Let's begin with a nanobody of 124 residues and the way it sits on its target, a bacterial putative zinc ribbon domain-containing protein. Every structure and binding outcome here comes from computation, and none from measurement.

Here is the target: MEERKFCQCCGMPLDKPADAGTEANGSPSADYCRYCYQKGAFTAPDATMDDIIAFNLKFNAENGHPFGPQEEAEKMMRSWFPTLKRWQKA

And here is the starting nanobody: DVQLVESGGGLVHPGGSLRLSCAASGRIFSLYPSGWFRQAPGKDREFVAAIDNIDGTTYYADSVQGRFTISRDNDKNSVYLQMNSLKPEDTAVYYCAAAFRPDQLRTPDGPSYWGRGTQVTVSS

Predicted starting complex, target first:
């Protein structure tokens, strides 16, 4: 069964080629979405995990809660995001 | 969060130029497309210009096309509006705005963040 891929920064699904960010040479990123990663660098390089979770929660609140209720979405991201490549400790 | 603070407004004669600046706070401003709206006394707030944060595509209201230029400097967390060939009908409070998507910068209902505004007055 083929595993669905998610942006390793913000958790966005990478369902389409256009969802992918770009590496320094312009090739599509395997790990990060177009909003988080361009030309081999994060678009918000100083952002913390908490900043990205807060960004997603504001999106959720303003766009009809596609991730479910605010408290449940926050709990899911706080459990999940530490496993994403950008937020993993070395 | 994002906070937006406009500057550069003032009084200018018709045909003159002004450059507005919008300073953004926050580590995530680069994740938002941004733009400018304006509101003349007694009128609705209206779209002026927007810029996509990813590919830099710019959009303009018909009334300002060719006279105004929006630009963005991610290193300074800032968005600018260069206004040339100013007319009395450009007189308004100008607001910086940010939204999740560029198409949400076309109507006043779309943006997620607004600045407090800066006054531009074009008068003889």
């Amino acid at each position: 069964m083929e595993e669905r891929k998610f942006c390793q920064c913000c958790g966005m699904p990478l369902d389409k080629p256009a969802d992918a960010g770009t590496e320094a040479n312009g090739s599509p990123s395997a790990d990060y979405c177009r909003y988080c990663y361009q030309k081999g660098a994060f678009t918000a390089p100083d952002a913390t995990m908490d900043d990205i979770i807060a960004f997603n929660l504001k999106f959720n609140a303003e766009n009809g809660h596609p991730f479910g209720p605010q408290e449940e979405a926050e709990k899911m991201m706080r459990s999940w995001f530490p496993t994403l490549k950008r937020w993993q400790k070395a | 969060d994002v906070q937006l603070v406009e500057s550069g407004g003032g009084l200018v004669h018709p045909g003159g130029s002004l450059r507005l600046s919008c300073a953004a706070s926050g580590r995530i401003f680069s994740l938002y497309p941004s733009g400018w709206f304006r509101q003349a006394p007694g009128k609705d707030r209206e779209f002026v210009a927007a810029i996509d944060n990813i590919d830099g595509t710019t959009y303009y209201a018909d009334s300002v096309q060719g006279r105004f230029t929006i630009s963005r400097d991610n290193d300074k967390n800032s968005v600018y509006l260069q206004m040339n060939s100013l007319k009395p009908e450009d007189t308004a409070v100008y607001y910086c705005a940010a939204a999740f998507r560029p198409d949400q910068l076309r109507t006043p209902d779309g943006p997620s963040y607004w600045g407090r505004g800066t006054q531009v007055t074009v008068s003889s």

We number straight along each chain, without an antibody numbering scheme. In the binder's CDR1, R27 lies against the target's loop residues D46 and A47 and forms a salt bridge with D51, while S30 hydrogen-bonds to the backbone of T43. The binder's I28, L31, Y32 and F100 gather around the target's helical F55. From CDR2, I54 reaches the target's Y35 and Q38. From CDR3, Y113 leans on the target's K58 and S112 hydrogen-bonds to E62.

Each variant carries substitutions in the binder and is compared with the parent, our best design so far.

## Positions 27 and 32

We change R to Y at position 27 and Y to A at position 32, and the variant shows much poorer predicted binding. It has no reliable placement on the target. Tyrosine cannot reproduce the salt bridge to the target's D51, and alanine lacks the ring that met F55, but we cannot divide the blame.

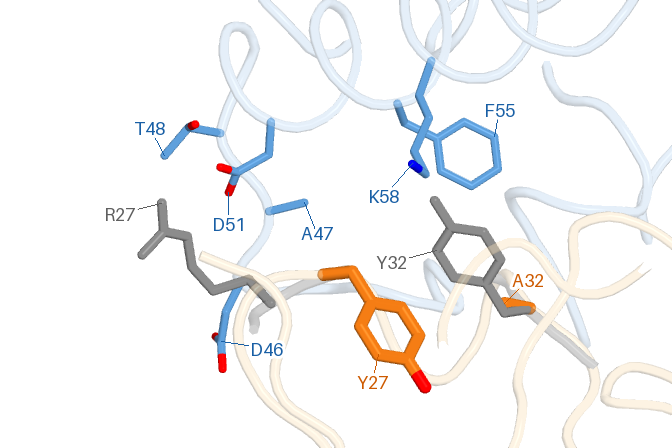
R to Y at position 27 and Y to A at position 32, overlaid on the parent's pose near the target's D51 and F55, with old side chains gray, new ones orange and target residues blue. In every panel, a dashed line is a polar contact in that particular model; a bond that most other predictions lack is treated as absent in the text.

## Positions 100 and 101

Next come F to L at position 100 and R to S at position 101: probable severe impairment. No dependable pose emerges. In the parent, F100 rests against the target's F55, K58 and F59, while R101 only grazes F59 and N63. The lost ring is a natural suspect, though this pair does not isolate it.

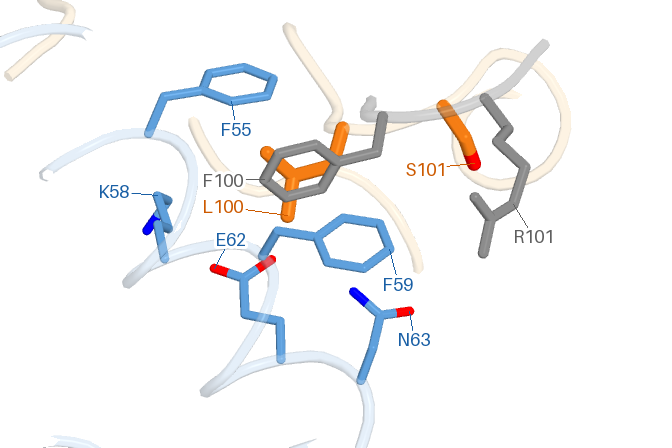
F to L at position 100 and R to S at position 101, near the target's F55, F59 and N63.

## Positions 28 and 32

For I to L at position 28 with Y to R at position 32, the computed verdict is strongly detrimental. Both original residues touch the target's F55, and the variant finds no convincing fit. Reshaping one hydrophobic side chain and adding charge at the other may spoil that cluster.

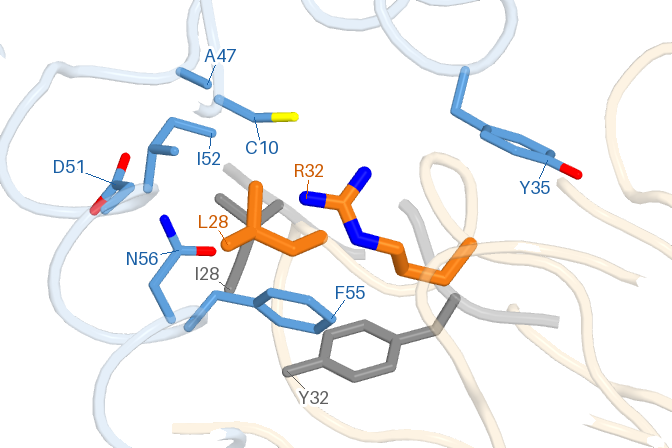
I to L at position 28 and Y to R at position 32, near the target's D51 and F55.

## Positions 112 and 113

With S to Y at position 112 and Y to Q at position 113, predicted binding heads sharply downward. The pose becomes uncertain. A bulky ring replaces the small hydrogen-bond partner of the target's E62, and the ring along K58 disappears; either could matter.

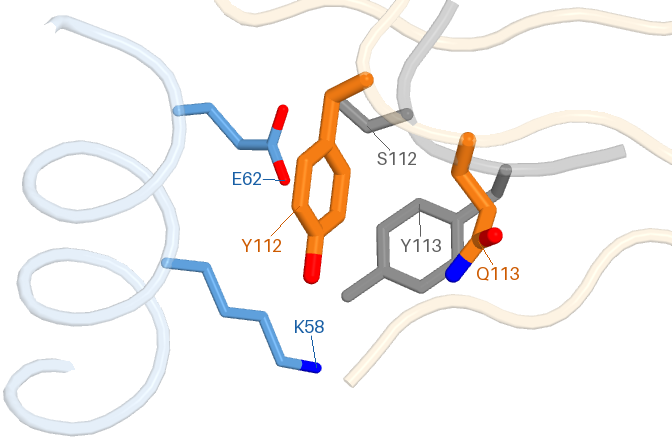
S to Y at position 112 and Y to Q at position 113, beside the target's K58 and E62.

## Position 28

Due to I to V at position 28, the modelled interaction is reinforced. Isoleucine touches the target's D51 and F55, whereas valine keeps only D51, and the binder's R27 now nestles against D51 too. Perhaps trimming a carbon while keeping the branched shape lets the loop settle better. This variant becomes the parent.

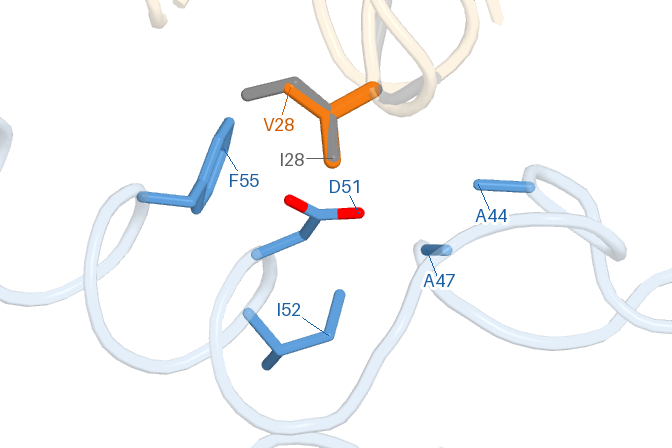
I to V at position 28, near the target's D51 and F55.

## Positions 112 and 113 again

With S to N at position 112 and Y to W at position 113, the predicted grip is far looser than before. Asparagine can still hydrogen-bond and tryptophan is still aromatic, yet no trustworthy pose results. Both are larger, so space beside the target's E62 and K58 may be limited.

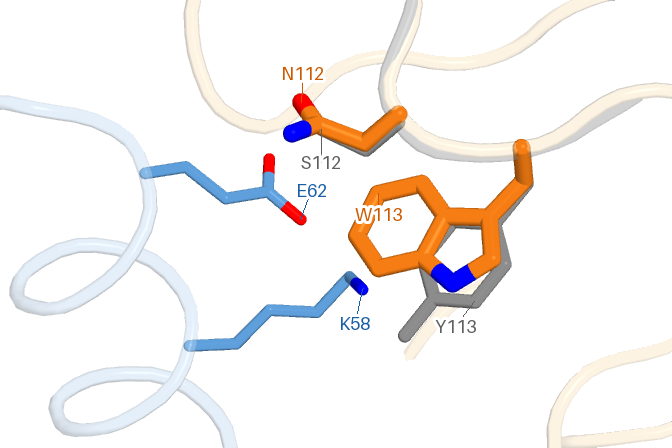
S to N at position 112 and Y to W at position 113, overlaid on the parent's pose by the target's K58 and E62.

## Positions 27 and 31

The variant with R to G at position 27 and L to N at position 31 shows much weaker predicted binding. It cannot be placed with confidence. Glycine removes the side chain lying along the target's D46, A47 and D51, and asparagine brings a polar amide where leucine met the nonpolar A44 and F55. Both plausibly cost packing.

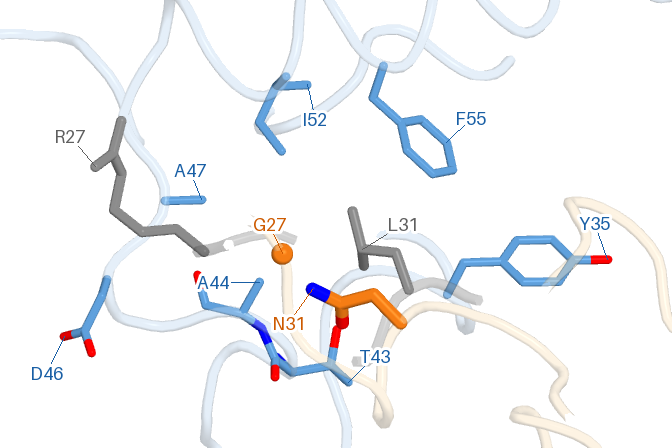
R to G at position 27 and L to N at position 31, overlaid on the parent's pose near the target's A44, D46 and F55.

## Positions 52 and 103

Now take D to N at position 52 and D to Y at position 103: probably a major impairment. Neither position touches the target consistently, before or after. Elsewhere, the binder's R101 gains contact with the target's Y35 and R27 loses A47. These contacts don't explain so large a drop.

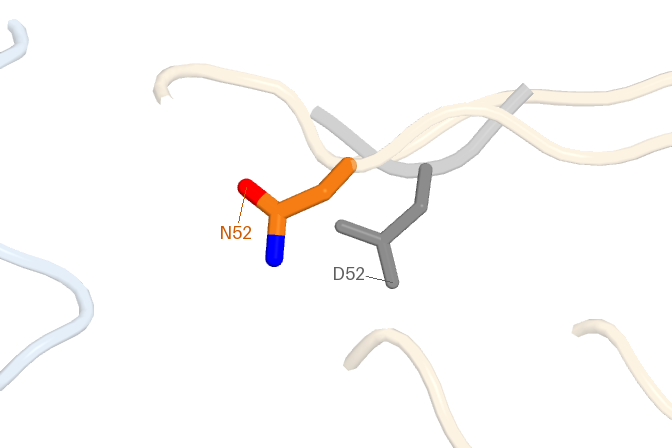
D to N at position 52, with no target residue close enough to draw.

## Positions 30 and 53

For S to K at position 30 with N to Q at position 53, the computed verdict is beneficial. Lysine trades serine's backbone hydrogen bond for side-chain contact with the target's T43, and Q53 brushes Y35 where asparagine had no lasting partner. The binder's V28 also reaches F55, and L31 reaches T43. Broader packing may explain the gain, though neither substitution earns it alone. We carry both forward.

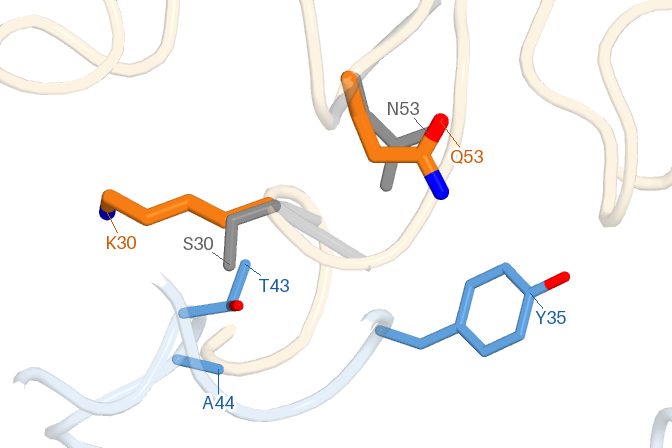
S to K at position 30 and N to Q at position 53, near the target's T43 and Y35.

## Position 27

With R to F at position 27, predicted binding turns steeply downward. Arginine's contacts with the target's D46, A47 and D51 give way to an uncertain pose. This substitution stands alone, so we can infer that a rigid, nonpolar ring suits this polar patch poorly.

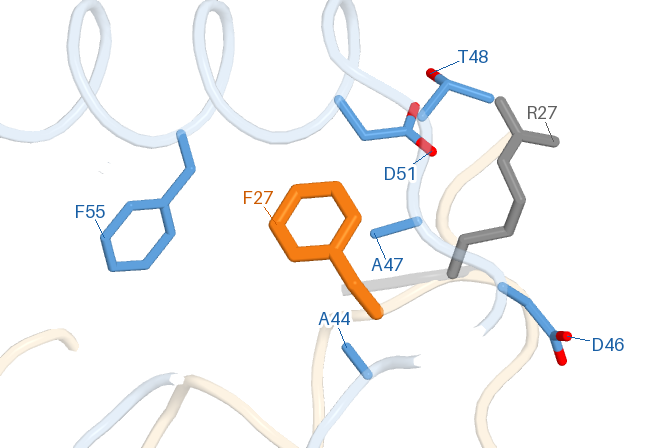
R to F at position 27, near the target's D46, A47 and D51.

## Positions 27 and 113

Due to R to L at position 27 and Y to W at position 113, the modelled interaction is badly undermined. No reliable arrangement appears. Leucine offers no polar group to the target's D46 or D51, and tryptophan adds bulk at K58. Each echoes an earlier loss, but their effects are inseparable here.

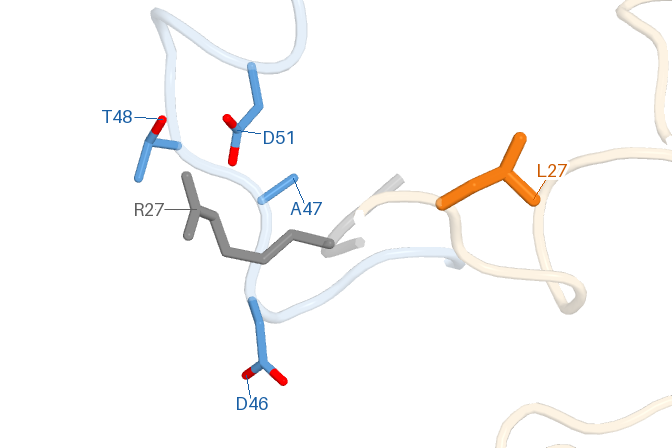
R to L at position 27, overlaid on the parent's pose near the target's D46 and D51.

## Position 101

With R to N at position 101, the predicted grip is about as tight as before. In the current parent, R101 hydrogen-bonds to the target's N63, while asparagine makes no persistent contact. That bond apparently contributes little, and we keep the parent.

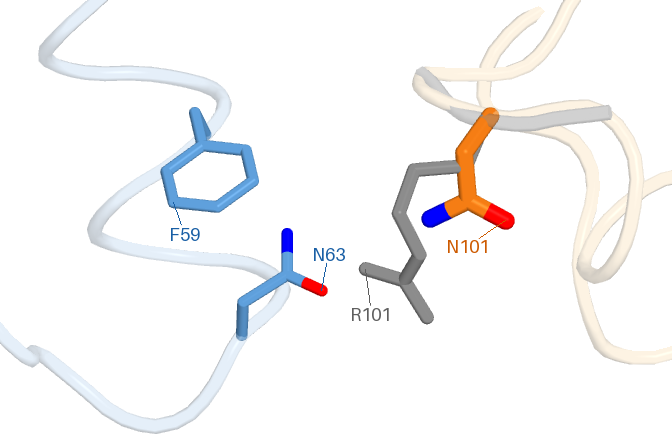
R to N at position 101, near the target's F59 and N63.

## Positions 27 and 104

The variant with R to E at position 27 and Q to K at position 104 shows better predicted binding. The salt bridge to the target's D51 goes. Instead, E27 lies against A44, D46 and A47 and hydrogen-bonds to the backbone of D46, despite that residue's like charge. K104, like the glutamine before it, just skims N63. The binder's K30 gains the target's A44, and V28 loses F55.

A closer fit to the target's loop may outweigh the repulsion, although we cannot credit either substitution separately. Both enter the new parent.

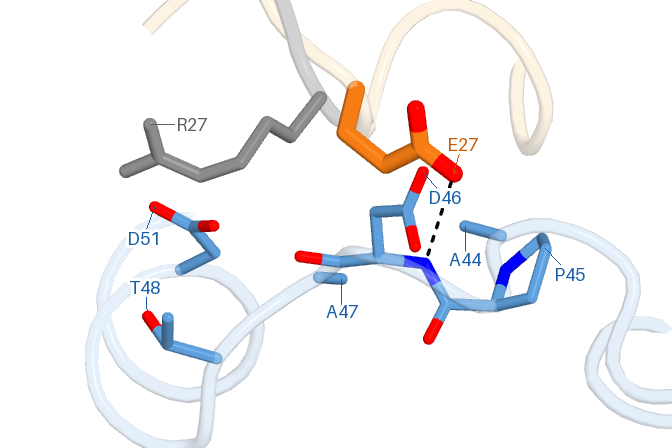
R to E at position 27, beside the target's A44, D46, A47 and D51.

## Position 100

Consider F to L at position 100, now by itself: probable heavy impairment. Leucine still meets the target's F55 and F59, but exchanges K58 for E62. Hydrophobicity alone seems insufficient; a broad, flat ring probably fits these target aromatics better.

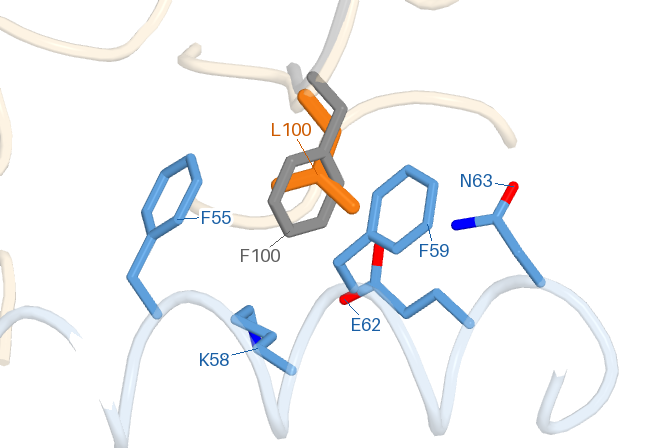
F to L at position 100, among the target's F55, K58, F59 and E62.

## Position 32

For Y to R at position 32 alone, the computed verdict is highly detrimental. Tyrosine rests on the target's F55, but with arginine no credible pose forms. The site seems to want a ring, and a positive charge near the target's K58 may add to the cost.

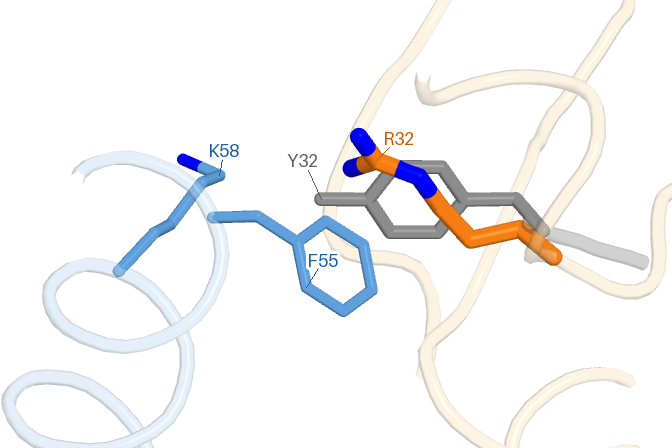
Y to R at position 32, near the target's F55 and K58.

## Positions 30 and 32

With K to S at position 30 and Y to I at position 32, predicted binding moves far downward. Serine recovers its hydrogen bond to the target's T43 backbone but gives up A44. Isoleucine still touches F55, and V28 regains it. However, the binder's E27 loses A44 and its backbone bond to D46, and L31 loses T43. CDR1 seems to loosen along the target's loop, through either substitution or both.

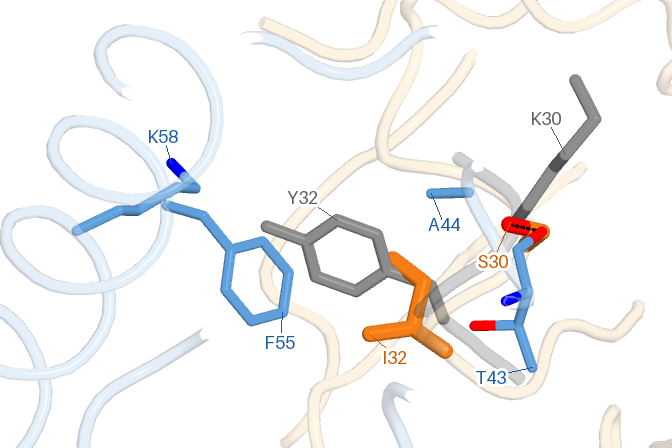
K to S at position 30 and Y to I at position 32, near the target's T43, A44 and F55.

## What this target wants

Our best design carries E27, V28, K30, Q53 and K104. It is predicted to bind far better than the start, with a confidently modelled interface.

Here is its sequence: DVQLVESGGGLVHPGGSLRLSCAASGEVFKLYPSGWFRQAPGKDREFVAAIDQIDGTTYYADSVQGRFTISRDNDKNSVYLQMNSLKPEDTAVYYCAAAFRPDKLRTPDGPSYWGRGTQVTVSS

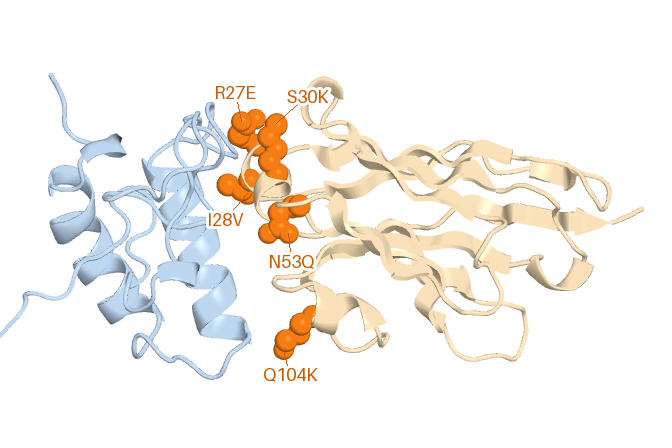
The final complex, with the target pale blue, the binder pale orange and side chains that differ from the start as orange spheres.

The predictions favor aromatic rings around the target's F55. That means keeping the binder's F100 and Y32, with L31 alongside, and avoiding leucine at 100 or arginine at 32.

Along the target's loop from T43 to A47, they favor a flexible, charged side chain at binder position 27, with no requirement for the salt bridge, and the compact valine at 28. E27 is supported only together with K104, and K30 together with Q53. Every variant with glycine, leucine or an aromatic at 27 fares much worse, though only phenylalanine is tested alone.

Near the target's K58 and E62, the predictions favor leaving the binder's small S112 and aromatic Y113 in place. I54 holds an untested contact with the target's R34, Y35 and Q38, while position 101 tolerates asparagine. Finally, they counsel against changing the binder's D52 and D103 together: even residues without steady target contacts can matter.